A phenylalanine lay on an exposed strand of the target, offering both its ring and its backbone to a partner. That target was a bacterial restriction modification system DNA specificity domain-containing protein, and the partner was an 81-residue minibinder. Every complex here was modelled, and every outcome was predicted rather than measured.

The target sequence: MRDSDSKEILKYVEIGDVTRYGLITKFITGTIDELPTRGEYRIAEGDILMAINNSSRGTVVMTPKEFDGAICTSGFYVIRPKNADEGHLLWYTLRSEVCRKQIYYLAQTASQPELKKDGWETYFKIPFPVGKNRSQAIKESIAFQAHLSALLNADNYRWSL

The starting binder: MSRFFRKILEFLLSGDDSNDDFQFFVLVRVSDDDDDDDDRYTVVPASSISSSSSSSSSSSSSSSESREYLRRFLRRILRRE

Backbone model:
Amino acid sequence: MRDSDSKEILKYVEIGDVTRYGLITKFITGTIDELPTRGEYRIAEGDILMAINNSSRGTVVMTPKEFDGAICTSGFYVIRPKNADEGHLLWYTLRSEVCRKQIYYLAQTASQPELKKDGWETYFKIPFPVGKNRSQAIKESIAFQAHLSALLNADNYRWSL
Amino acid sequence: MSRFFRKILEFLLSGDDSNDDFQFFVLVRVSDDDDDDDDRYTVVPASSISSSSSSSSSSSSSSSESREYLRRFLRRILRRE
Repeated sequence: MRDSDSKEILKYVEIGDVTRYGLITKFITGTIDELPTRGEYRIAEGDILMAINNSSRGTVVMTPKEFDGAICTSGFYVIRPKNADEGHLLWYTLRSEVCRKQIYYLAQTASQPELKKDGWETYFKIPFPVGKNRSQAIKESIAFQAHLSALLNADNYRWSL
Repeated sequence: MSRFFRKILEFLLSGDDSNDDFQFFVLVRVSDDDDDDDDRYTVVPASSISSSSSSSSSSSSSSSESREYLRRFLRRILRRE
């Protein structure tokens, strides 16, 4: 992170810049001093961005290659998958009603003081499919990410500076 | 996508523990050296966390605990008296 000099132009993504299925529809650019955040940690291609601080309808993003090295708002938790399959499973299952209900409930921690302390690590239970359901979930995510990538590239003049 | 979600809800609400179509994972915070307000995580199986307690029964209590917790949570959210 010491490589973030004041001249480097970074992409910055907010929760409002993303559709609920993970399509990034807009972003801003600037140096670290121009952006609304300090640039604490850069996201990488394949990182899973999980919205936690809104009524976002369970927004989950798998970071596309065009946003490798970008910064996102602190309203996202950033989950670094150990491999591509894990990333696809995360994208698939975090969008489930089971996960969305937990995320919504945990994000409203004011009514449950014990959840405020280590609440996410203790109480958020993420169900991964196993066996044939695992393979199917990965295939569905891969196909969907390919569709999102095609949409992102069709609007490419917005990514030019 | 709705098929997977409906299946997991039916499994959890039924109380049937013999169906192992799912493995539970939890978030683990990735510790940076300085300034701990990071939003960076990885996931690990829930069973890997509970094994730190002593030599209990061979069936993973962490997996059963996660399933029972989530079952109770969903019943509370969906319940109508």

Two binder strands paired with the target's backbone, one alongside that phenylalanine, Phe128, and one alongside Val78 to Arg80. The binder's first and third helices rested against helical parts of the target.

The first design combined L27W, Y41V and S66E. On the binder's strands, Leu27 had touched target Ile79, Trp120, Phe124 and Ile126, and Tyr41 had touched target Tyr77, Ile79 and Glu121; loop residue Ser66 had met target Lys125. The calculation disfavored the combination. Trp27 reached target Met50 but left Ile79 and Ile126, Val41 kept its backbone bonds but lost Tyr77 and Glu121, and Glu66 found no lasting partner. Lost packing may have been responsible, though no single substitution could be blamed.

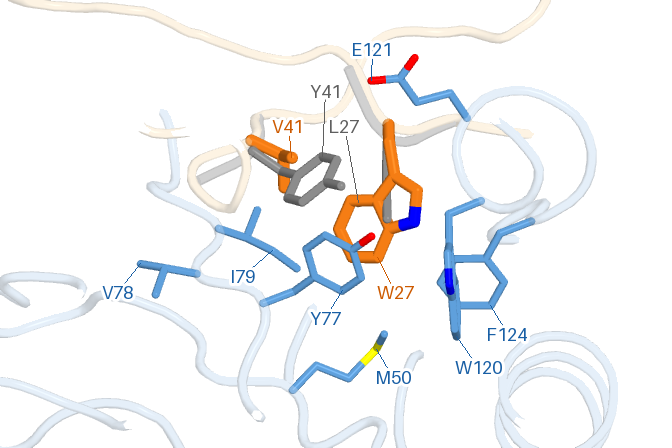
L27W and Y41V, old side chains gray and new ones orange, with target residues including Met50, Tyr77, Ile79 and Trp120 in blue. Each close-up shows one of several predicted models, with close polar atoms joined by dashes; the discussion ignores those that don't recur across predictions.

D21E lengthened a binder loop residue whose backbone was hydrogen-bonded to that of target Val130. It was predicted to be neutral, and the starting binder stayed. The bond persisted, presumably because it did not involve the side chain.

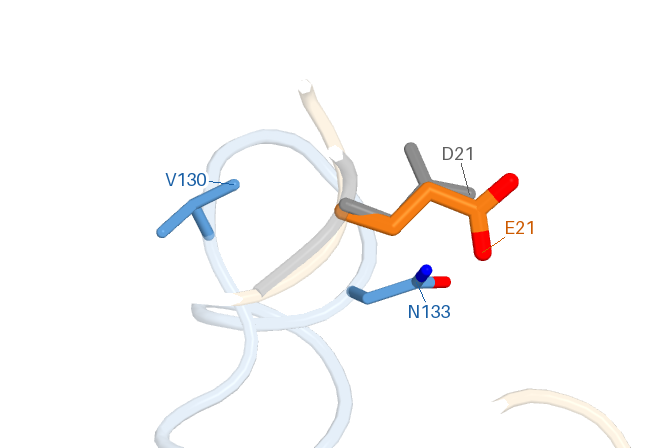
D21E beside target Val130 and Asn133.

F4Y added a hydroxyl to a first-helix ring that lay against target Tyr92, Thr93 and Pro129. The calculation favored it, making this the best design so far. Tyr4 kept those neighbors, reached target Ala137 and hydrogen-bonded to Thr93, while binder Ser2 gained a bond to target Tyr92. The site appeared to suit an aromatic ring with a polar tip.

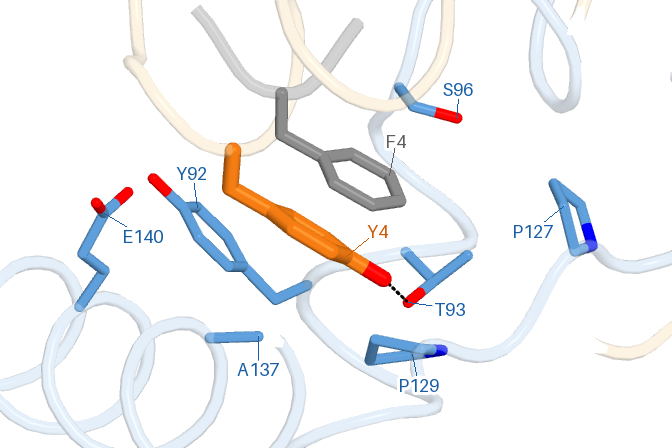
F4Y among target Tyr92, Thr93, Pro129 and Ala137.

On that background, F24W enlarged a first-strand ring resting against target Pro127. The design was level by the score and was set aside. Trp24 added target Lys125 and Ile126, but losses elsewhere, including the bond from binder Ser2, may have offset them.

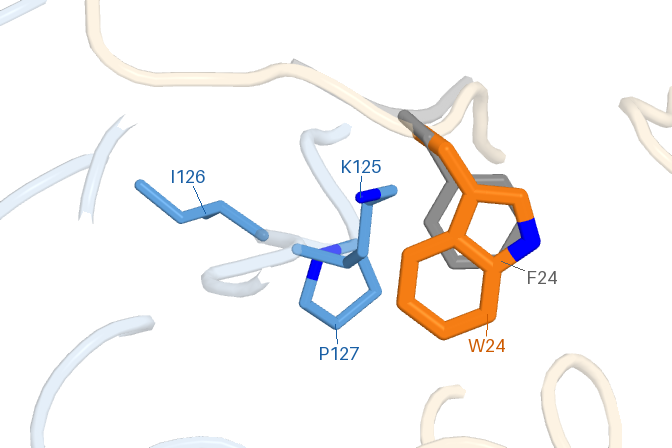
F24W along target Lys125, Ile126 and Pro127.

F5R, Y69N and F73T replaced three helical aromatics. Phe5 had touched target Tyr92, Arg95 and Ser96; Tyr69, target Lys125; and Phe73, target Lys101, Gln102 and Tyr105. Together they were predicted to be deleterious. The binder shifted, Arg5 and Asn69 held no consistent contact, and Thr73 met target Tyr123. Removing so much ring surface probably unsettled the helices.

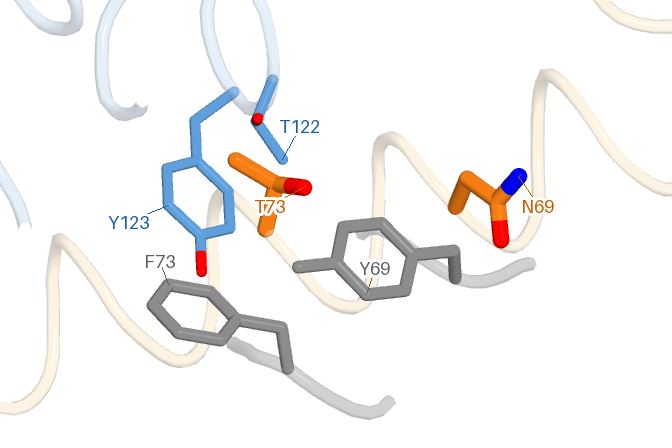
F73T and Y69N near target Thr122 and Tyr123, with the old binder laid onto the new pose.

D35Y changed a binder loop residue that only grazed target Met1. The calculation was indifferent, and the substitution was dropped. The new ring settled against nothing on the target, suggesting a peripheral position.

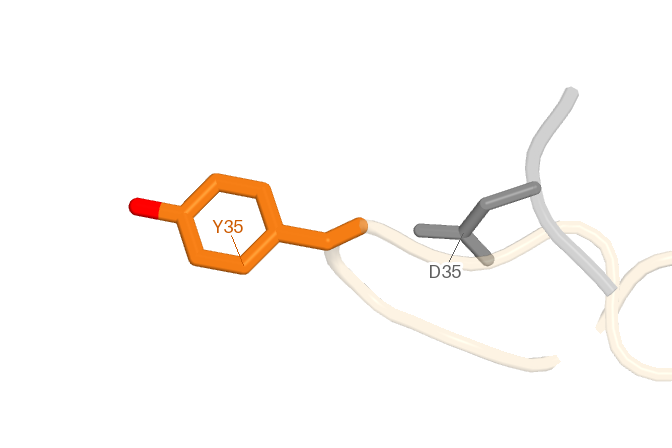
D35Y, with the old binder overlaid on the new pose and no target residue close enough to draw.

F25L altered a first-strand residue that paired with the backbone of target Ile126 and leaned against Phe128. It was superior by the score and joined F4Y in the best design so far. Leucine kept both interactions, and binder Gln23 now also lay against target Phe128. A smaller side chain may have fitted better beside that ring, though the contacts offered little explanation.

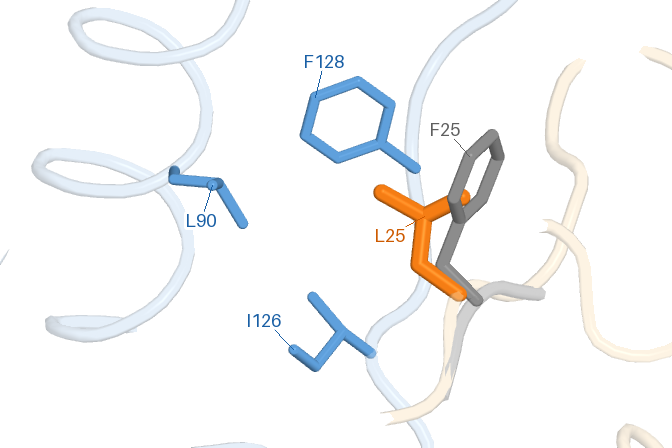
F25L with target Leu90, Ile126 and Phe128.

I8H, D21M and Y69W came next. First-helix Ile8 had touched target Pro127, Asp21 had bonded to target Val130, and third-helix Tyr69 had met target Tyr123 and Lys125. The calculation strongly disfavored this design. Met21 kept the backbone bond, but the binder moved: His8 met target Val98, Trp69 lay against target Leu106, Leu115 and Tyr123, and binder Ser2 and Tyr4 both lost target Tyr92. Disturbing the first helix was a plausible cost.

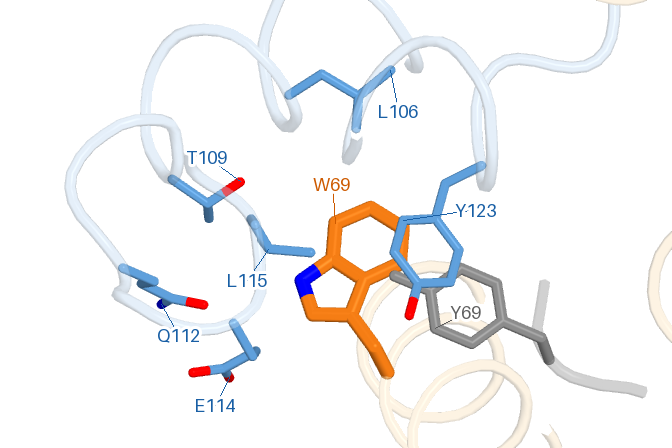
Y69W near target Leu106, Leu115 and Tyr123, with the old binder superimposed on the new pose.

D21E was then tried on the best design so far, where Asp21 still paired with target Val130. It was again predicted to be neutral and was left out. The backbone bond survived, apparently insensitive to side-chain length.

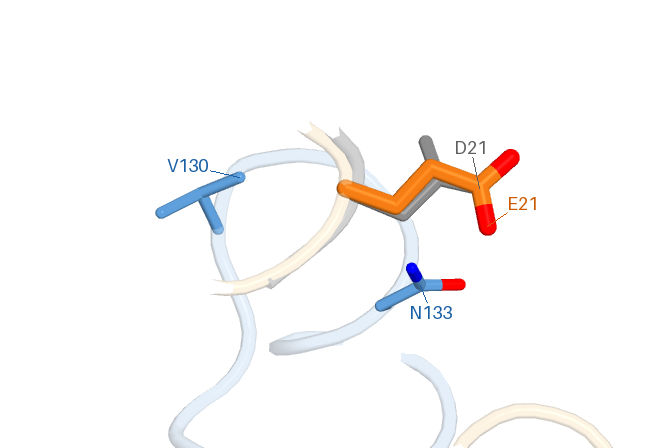
D21E next to target Val130 and Asn133.

D39G removed a binder loop side chain at a position that hydrogen-bonded to the target's own Tyr41 and touched both it and Tyr77. The calculation had no preference, so aspartate stayed. Glycine merely brushed target Tyr41, implying that those contacts had contributed little.

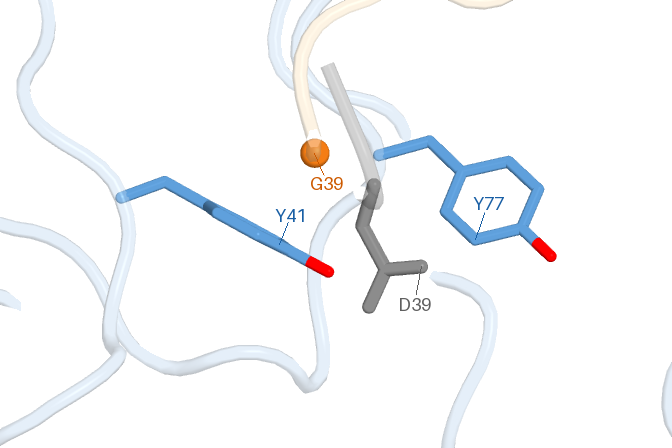
D39G beside target Tyr41 and Tyr77.

F5W enlarged the first-helix ring lying against target Tyr92, Arg95 and Ser96. It was equivalent by the score and was not kept. Tryptophan preserved those contacts and bonded to the backbone of target Tyr92, perhaps only replacing a bond to water.

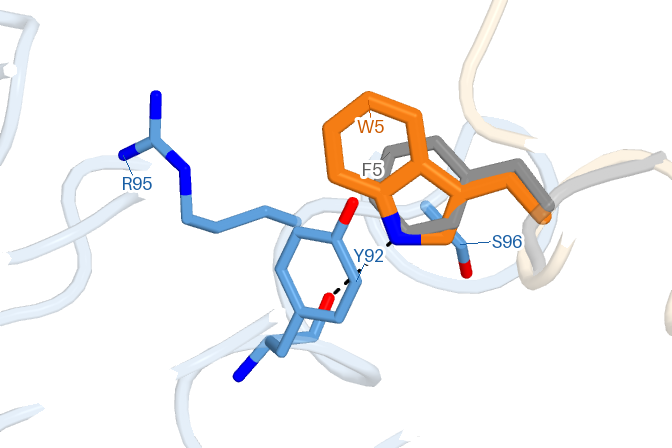
F5W against target Tyr92, Arg95 and Ser96.

Another design combined Y4Q, Y41P and L74I. Binder Tyr4 had occupied the site around target Thr93, binder Tyr41 had paired with target Val78 and Arg80, and third-helix Leu74 had touched target Val98. It was predicted to be severely deleterious. The binder shifted, Gln4 and Ile74 disengaged, and Pro41, lacking an amide hydrogen, lost the bond to Val78. Any of these could have contributed.

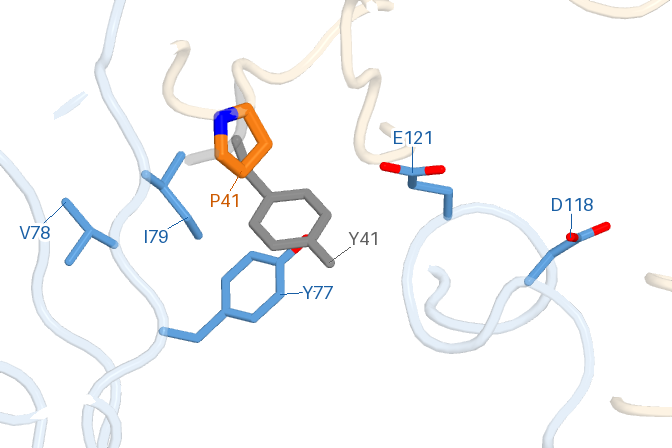
Y41P near target Tyr77, Val78 and Ile79, with the old binder laid onto the new pose.

L27W returned alone, replacing a leucine that touched target Ile79 and Phe124. The design was inferior by the score. Tryptophan added target Met50, Tyr77 and Trp120, but binder Tyr41 lost target Ile79. The larger ring probably crowded its neighbor, outweighing the added contact.

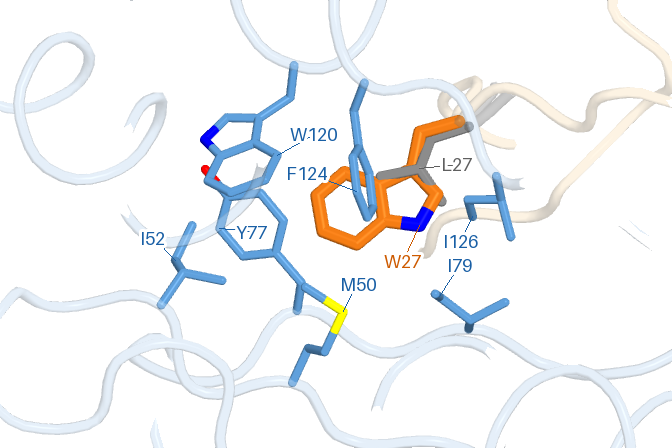
L27W among target Met50, Tyr77, Ile79, Trp120 and Phe124.

D37T altered a binder loop residue that skimmed target Tyr41. Predicted to be neutral, it was not carried forward. Threonine made no lasting contact, consistent with a loop that mattered little.

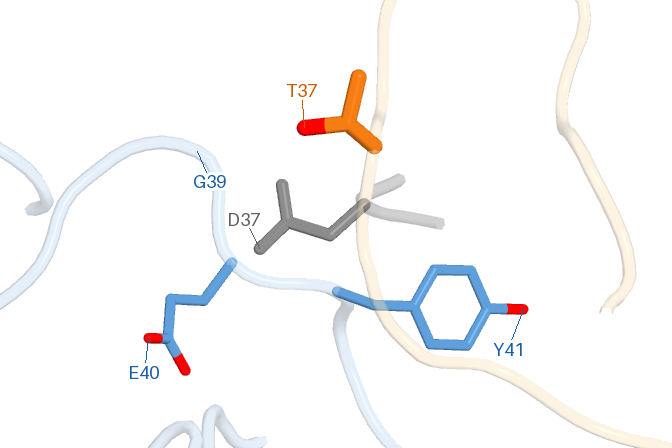
D37T near target Gly39, Glu40 and Tyr41.

R3M, R40Y and F73Y came together. First-helix Arg3 had grazed target Glu140, second-strand Arg40 had sat near the likewise positive target Arg80, and third-helix Phe73 had touched target Lys101, Gln102 and Tyr105. The set was predicted to be beneficial and gave the best design so far. Met3 remained marginal, Tyr40 lay against target Val78 and Arg80, and Tyr73 moved to target Lys125 and bonded to the backbone of Tyr123. Relieved repulsion and the new bond were both plausible causes, but neither was tested alone.

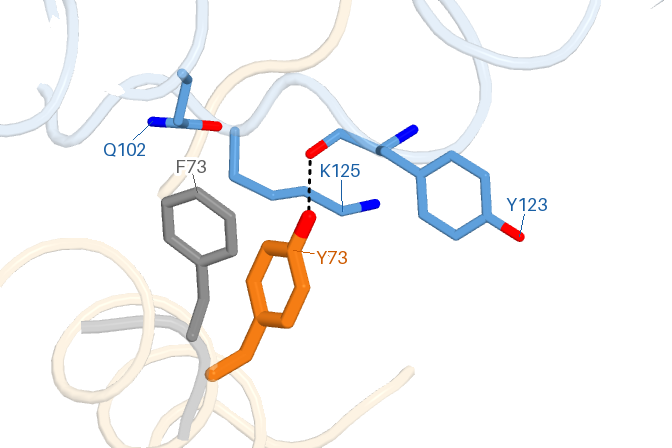
F73Y with target Gln102, Tyr123 and Lys125, the old binder overlaid on the new pose.

R80L changed the binder's own Arg80, a tail residue that rested against target Tyr105 and made a backbone hydrogen bond with Lys101. The calculation disfavored it. Leucine held neither contact, and binder Tyr73 lost its bond to target Tyr123, so the arginine may have helped to seat the third helix.

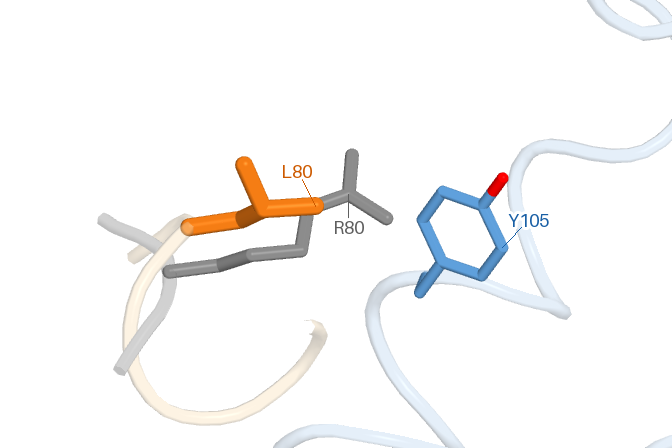
R80L beside target Tyr105.

The best design overall carried R3M, F4Y, F25L, R40Y and F73Y, and was far superior to the start by the score, with a confidently modelled interface.

Its sequence: MSMYFRKILEFLLSGDDSNDDFQFLVLVRVSDDDDDDDDYYTVVPASSISSSSSSSSSSSSSSSESREYLRRYLRRILRRE

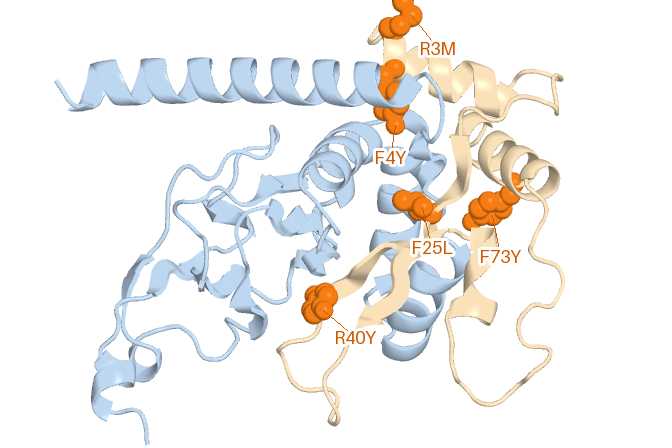
The final complex, target pale blue and binder pale orange, with side chains that differ from the start as orange spheres.

What, then, did this target want? The predictions favored two binder strands paired with its backbone, through positions 21, 23 and 25 along target Ile126 to Gly131, and through Tyr41 along target Val78 to Arg80. On the binder's first helix they favored tyrosine at 4, bonded to target Thr93, and accepted either phenylalanine or tryptophan at 5. On its first strand they preferred leucine to the aromatics tried at 25 and 27. Tyrosines at binder positions 40 and 73 were favored as part of a set, and arginine was preferred to leucine at 80.

Substitutions in the binder's loop at 35, 37 and 39 made little predicted difference. The calculations argued against tryptophan at 27, and against combinations that stripped away interface aromatics, displaced the first helix or put proline into a paired strand.